Interviewer: What is the target, and where does the binder sit?

Designer: It is a stress-response A/B barrel domain-containing protein from Planctomycetota. A 79-residue minibinder lays three helices against a mostly helical patch of it. All structures and binding effects here come from computation, not measurement.

Interviewer: The target sequence is: MSLVHNVFFVLNDDSTTAQDQLVASCHKYLRDHPGVTFFAAGKRTSDLCRPVNDQEFHVGLHVIFDTREAHDVYQTAPDHLQFIEENKATWKSVRVCDTDA

The starting binder is: SKGLNMSEKEARAFMRRAVHAILLLQLIYMLGDDESYDKLYKEYKEDFEDYKEQTKKFPDVYKEAAKKVRKAFEKEYLQ

Backbone model:
């Protein structure tokens, strides 16, 4: 059973530069891990603004793992720790939504 | 440096300790205790370059350490 790992970041500094830097960091550290079958990171789609579209986050990170074990291994991997250490000061909030698929 | 001379057995013990420290950092982070986080991170920071090196050198050992230590950690802290 795959695990769909969806992460939504709200930044303290919501400038385009800060958002682009976080997106680049996601690609640098989080894309290439064992068992990842899908990876996407990017800025919120600003022109999709129906009432049901959450407008409060700035950057989305979306990773699908082929197993729960692959997700758990990713969570303690060195590159994942580096990602957190380099970026956590920029985060106002982080929402994580994990789904069995 | 010293990480280059670890045997597989030494790397296993080292990686188990590192995984445990990382899981503890994550728990402390979720609790919002920045002071404890910074203290623990400073304690393990110099080991993290060796951790990167050893996980690349012994990927199957890392995979097993990550699985076993997480299972024990969750049983101890989350039950």
């Amino acid at each position: 059973m795959s695990l769909v790992h969806n992460v939504f970041f709200v930044l303290n500094d919501d400038s385009t530069t800060a958002q682009d830097q976080l997106v680049a960091s996601c690609h640098k550290y989080l894309r290439d891990h064992p068992g990842v079958t899908f990876f996407a990171a990017g800025k919120r789609t600003s022109d999709l603004c129906r009432p049901v579209n959450d407008q409060e986050f700035h950057v989305g990170l979306h990773v699908i793992f082929d197993t729960r074990e692959a997700h758990d291994v990713y969570q303690t991997a060195p590159d994942h720790l580096q990602f957190i250490e380099e970026n956590k000061a920029t985060w106002k909030s982080v929402r994580v939504c994990d789904t069995d698929a | 440096s010293k990480g280059l001379n670890m045997s597989e057995k030494e790397a296993r013990a080292f990686m188990r300790r590192a995984v445990h420290a990382i899981l503890l950092l994550q728990l402390i982070y979720m609790l919002g205790d920045d002071e404890s986080y910074d203290k623990l991170y400073k304690e393990y920071k110099e080991d993290f370059e060796d951790y990167k090196e050893q996980t690349k050198k012994f990927p199957d050992v890392y995979k097993e350490a990550a699985k076993k230590v997480r299972k024990a950690f969750e049983k101890e802290y989350l039950q």

The first round changes the binder by V19E/Y41R/Y62W. What did those residues touch?

Designer: V19 met target T76, Y41 met target E85, and Y62 hydrogen-bonded to target V73, T76 and A77. The changes are predicted to weaken binding greatly. No reliable pose emerges, so the blame cannot be divided.

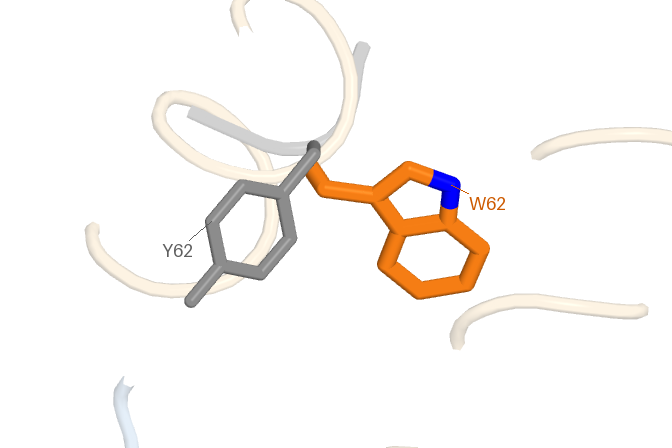
Y62W, with the old binder overlaid on the new pose and no target residue near enough to draw; close-ups show old side chains gray, new ones orange and target residues blue. In every panel, a dashed line is a polar contact in that particular model; a bond that most other predictions lack is treated as absent in the text.

Interviewer: What about F48I/R70I, where F48 rested on target L81 and R70 hydrogen-bonded to the backbone of target D72?

Designer: Predicted binding is much weaker. I48 only grazes target L81, and I70 lies against target D72 and T76 without the hydrogen bond. Either loss could matter.

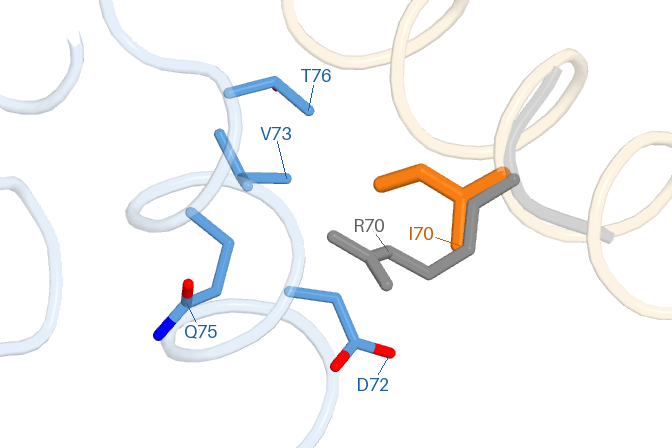
R70I beside target D72, V73, Q75 and T76.

Interviewer: Next is I28Y/K67L/R70K. I28 had no steady contact, K67 formed a salt bridge with target E69, and R70 held target D72.

Designer: This is predicted to strengthen binding and becomes the best design so far. L67 packs against target E69 and V73, K70 touches target D72 near the like-charged R68, and Y28 finds no lasting partner. Leucine covering a hydrophobic valine may help, though this round cannot separate the changes.

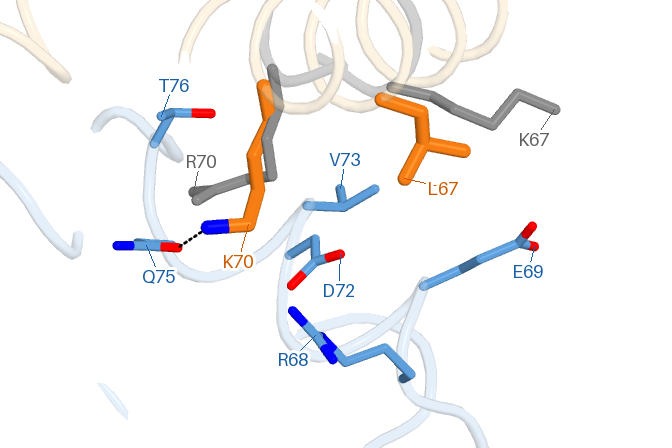
R70K and K67L with target R68, E69, D72 and V73.

Interviewer: On that design, what does L23Y/T55S do? L23 touched target T76, and T55 touched target P78.

Designer: Predicted binding is about the same, so neither is kept. Both new residues retain those partners, which may be why.

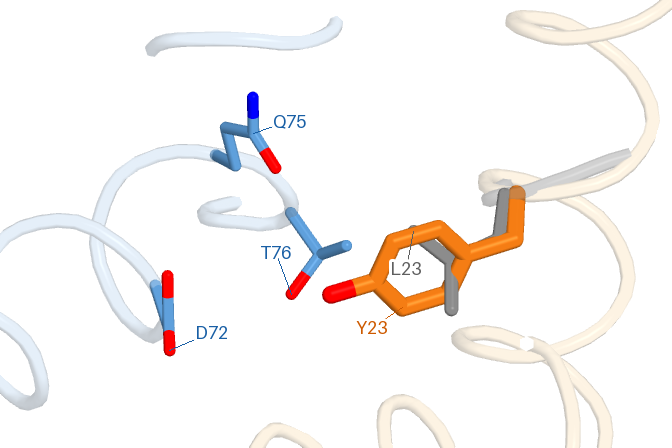
L23Y near target D72, Q75 and T76.

Interviewer: And K57R, at a second-helix position with no steady target contact?

Designer: It is predicted to strengthen binding and is carried forward. R57 has no steady contact either. A salt bridge appears between binder K52 and target D79, but the contacts do not clearly explain the gain.

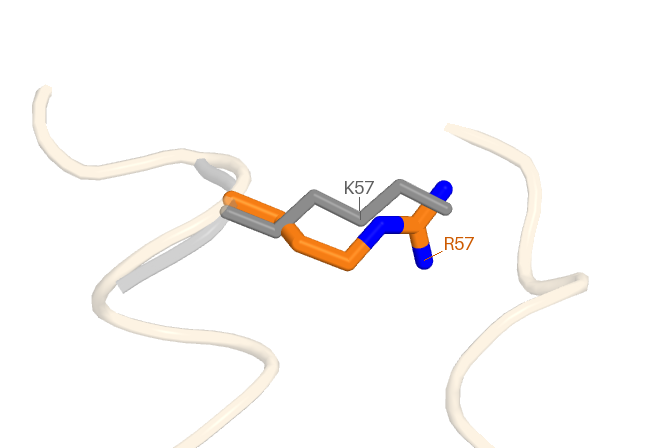
K57R, with no target residue close enough to draw.

Interviewer: What about T55S alone, at the contact with target P78?

Designer: The change is predicted to weaken binding. Serine hardly reaches the proline, and binder K70 loses a salt bridge with target D72. Threonine's methyl group may help the packing, although serine was tolerated alongside L23Y before K57R, so context seems to matter.

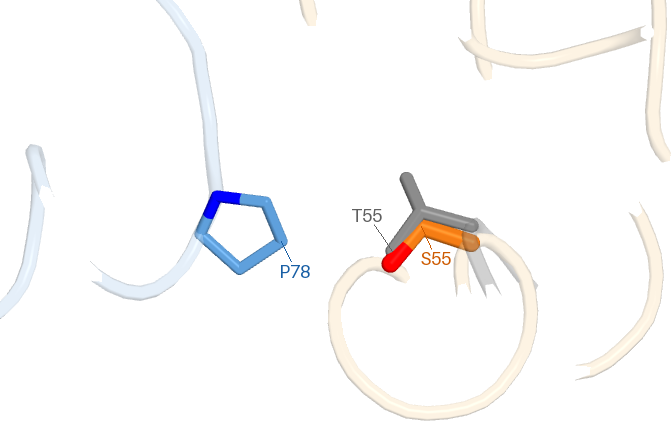
T55S beside target P78.

Interviewer: Then F48Y/K70R? F48 lay against target L81, and K70 paired with target D72.

Designer: Predicted binding hardly moves, and the best design so far stands. Y48 shifts to target P78 and Q82 and hydrogen-bonds to target D79, while R70 touches target D72 without the salt bridge. The new contacts may simply replace the old.

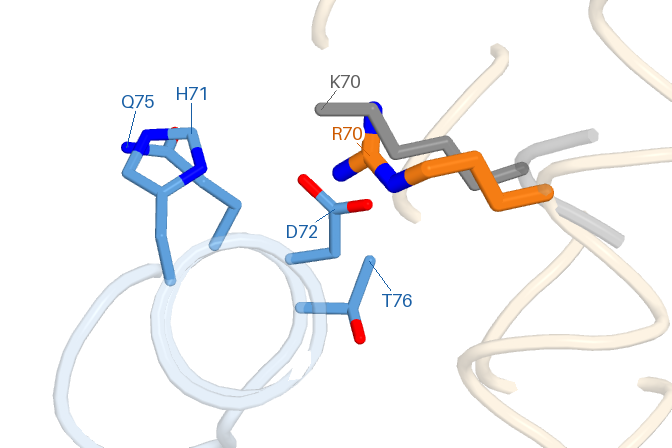
K70R with target H71, D72, Q75 and T76.

Interviewer: And K70R by itself, replacing that partner of target D72?

Designer: Again predicted binding is essentially level, and lysine stays. Arginine still lies on target D72. Since this reverses R70K, the earlier gain probably owed more to K67L or I28Y.

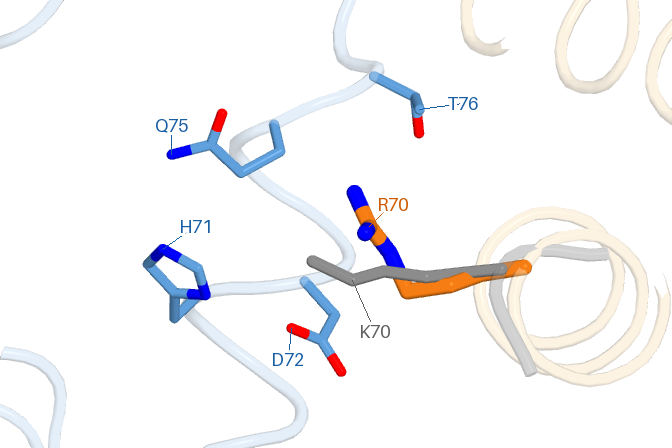
K70R alone, near target H71, D72, Q75 and T76.

Interviewer: How about A66M/L67F/E74G, in the third helix? A66 touched target V73, L67 covered target E69 and V73, and E74 grazed target R68.

Designer: Together they are predicted to weaken binding sharply, leaving no dependable pose. Larger side chains may crowd target V73, and glycine may loosen the helix.

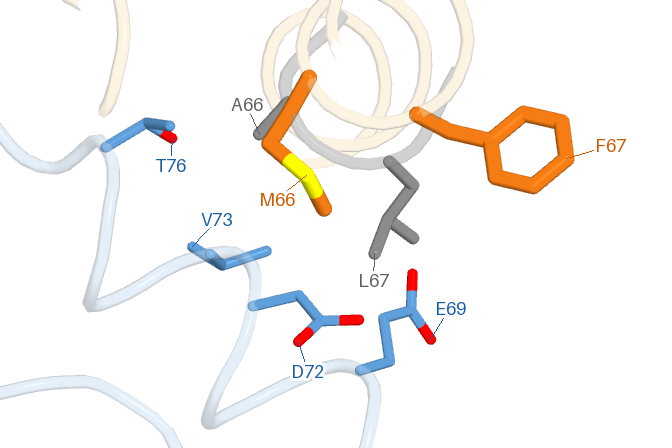
A66M and L67F with target E69, D72, V73 and T76.

Interviewer: Next comes V19S/Y62F/L67K. V19 met target T76, Y62 hydrogen-bonded around that threonine, and L67 covered target E69 and V73.

Designer: A large loss of binding is predicted. S19 still touches target T76, and F62 packs against target V73, T76 and A77, but without a hydroxyl its hydrogen bonds are gone. K67 scarcely reaches target E69. Lost polar bonds and lost hydrophobic cover could both contribute.

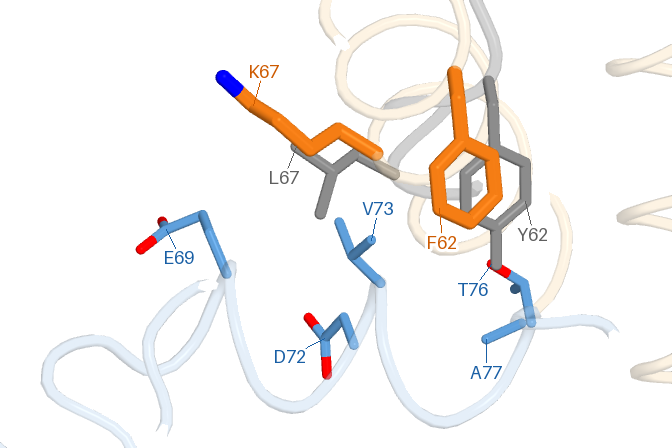
Y62F and L67K with target E69, V73, T76 and A77.

Interviewer: What of L23Y/T55Y/A66W, whose old residues touched target T76, P78 and V73, respectively?

Designer: They are predicted to weaken binding severely, and the binder cannot be placed with confidence. L23Y was tolerated earlier, so I suspect the large rings at binder positions 55 or 66 do not fit.

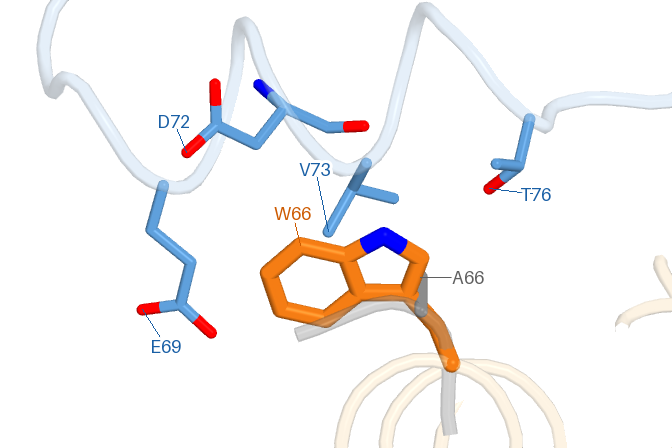
A66W near target E69, D72, V73 and T76.

Interviewer: And Y37M/Y51I? Y37 hydrogen-bonded to target E85 and touched target K88; Y51 bonded to the backbone of target T76 and touched target P78.

Designer: Binding is expected to be far weaker, with no trustworthy pose. Neither replacement can supply tyrosine's hydroxyl or flat ring, a plausible cause at either position.

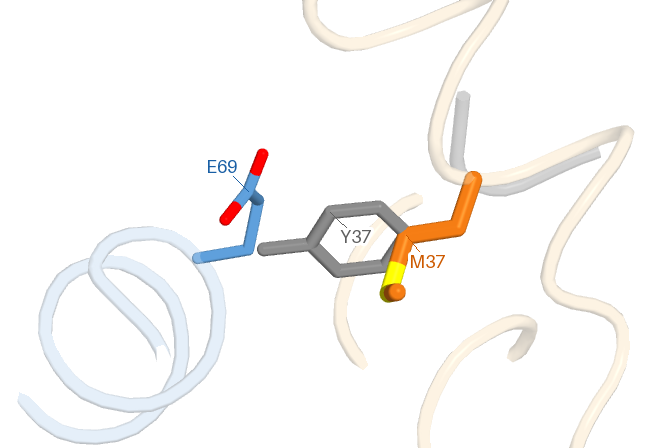
Y37M with target E69, the old binder overlaid on the new pose.

Interviewer: What does L67Y do to the contact with target E69 and V73?

Designer: This single change is predicted to weaken binding greatly. Tyrosine makes no steady target contact there, suggesting that the spot suits a compact aliphatic side chain better than a long ring.

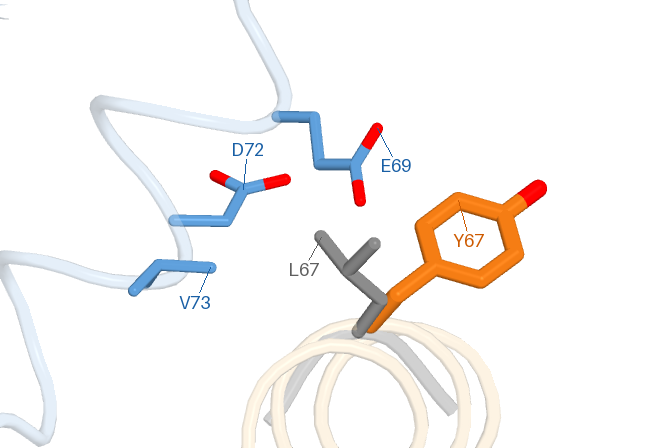
L67Y with target E69, D72 and V73.

Interviewer: Then L23T/Y37K, where L23 met target T76 and Y37 held target E85 and K88?

Designer: Predicted binding drops steeply. T23 only brushes target T76, and K37 has no lasting partner. Binder Y29 also loses target K88 and W91, and binder Q26 loses its bond to the backbone of target Q75. A positive charge apparently does not guarantee pairing with target E85, though either change could be responsible.

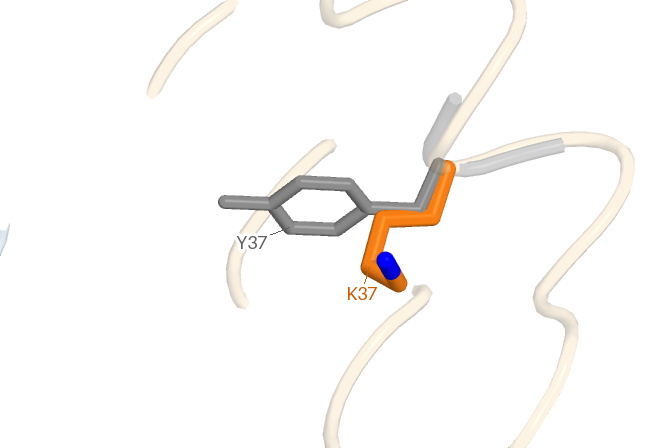
Y37K, with the old binder overlaid on the new pose and no target residue near enough to draw.

Interviewer: How does Y41L/Y62W fare? Y41 rested on target E85, and Y62 bonded to target V73, T76 and A77.

Designer: The pair is predicted to weaken binding substantially. L41 keeps its partner, and W62 packs against target V73 and A77 but makes no hydrogen bonds to them. That points toward the loss of binder Y62, without isolating it.

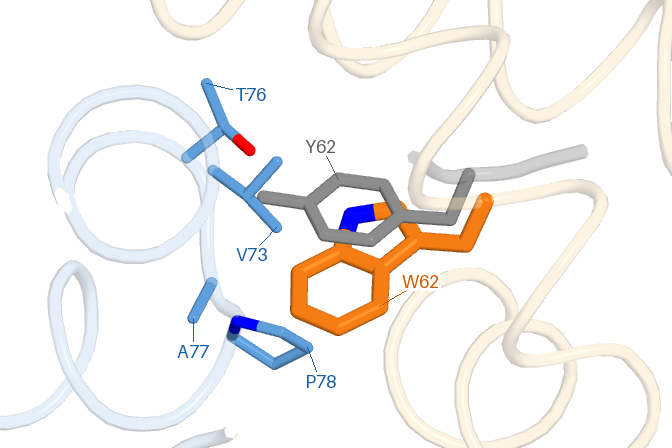
Y62W with target V73, T76, A77 and P78.

Interviewer: And Y29D/Y41H, with Y29 lying against target K88 and W91, and Y41 against target E85?

Designer: Much weaker binding is predicted, and the pose is uncertain. Smaller, more polar side chains may give up useful packing at this end of the site.

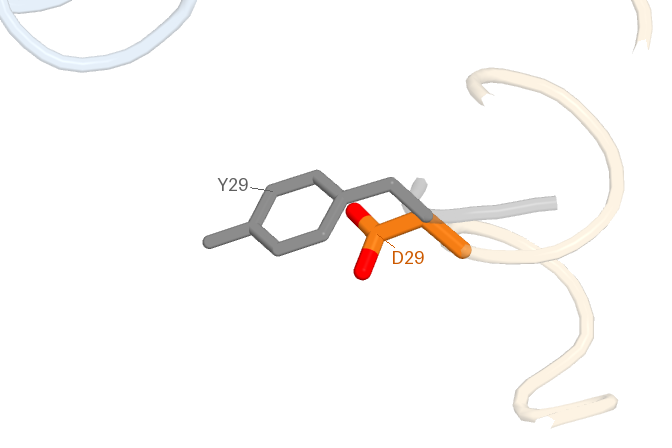
Y29D, with the old binder overlaid on the new pose and no target residue within drawing range.

Interviewer: What about F14L/K70Y? F14 had no steady contact, and K70 paired with target D72 close to target R68.

Designer: This is predicted to strengthen binding, and both changes join the best design so far. Y70 packs against target D72 and Q75, binder A66 gains target T76, and L14 has no steady contact. A broad neutral ring may add packing while removing repulsion from target R68, but F14L could contribute indirectly.

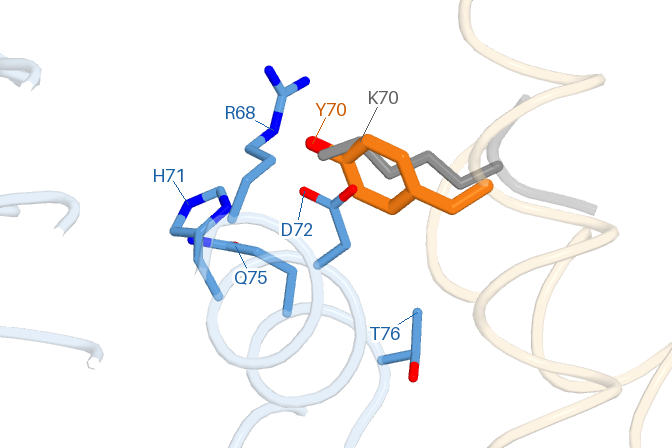
K70Y with target R68, H71, D72, Q75 and T76.

Interviewer: From there, Y29A/Y62E? Y29 touched target K88 and W91, and Y62 bonded to target V73, T76 and A77.

Designer: These are predicted to weaken binding. A29 retains only target K88, and E62 just skims the target. Binder M30 picks up target W91 and V94, perhaps cushioning the loss of the rings.

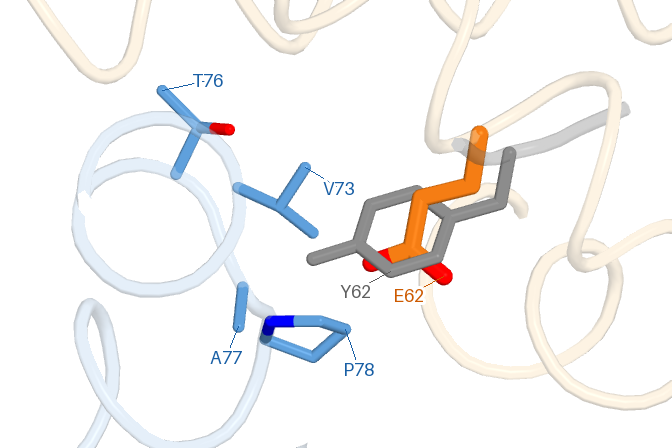
Y62E with target V73, T76, A77 and P78.

Interviewer: Which design comes out best overall?

Designer: The one carrying F14L/I28Y/K57R/K67L/R70Y relative to the start. It is predicted to bind far more strongly, with a confidently modelled interface. Its sequence is: SKGLNMSEKEARALMRRAVHAILLLQLYYMLGDDESYDKLYKEYKEDFEDYKEQTKRFPDVYKEAALKVYKAFEKEYLQ

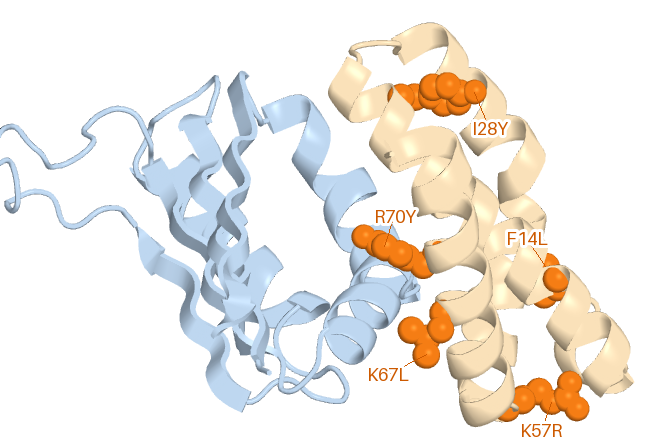
The whole final complex, target pale blue and binder pale orange, with side chains that differ from the start as orange spheres.

Interviewer: So what does this target want from a binder?

Designer: The predictions favor hydrophobic cover over target V73, T76 and L81, supplied by binder V19, I22, L23, F48, A66 and L67, with binder T55 against target P78. They also favor tyrosines that both pack and hydrogen-bond: binder Y51 and Y62 at the backbone around target T76, and binder Y37 at target E85. Further rings lie along the edges, with binder Y29 on target K88 and W91, binder Y41 on target E85, and binder Y70 on target D72 and Q75.

They disfavor tyrosine at binder position 67 and, depending on context, serine at 55. Bulk at 55 or 66 and replacing the tyrosines at 29, 37, 41, 51 or 62 also look unfavorable, although that evidence comes from combined changes.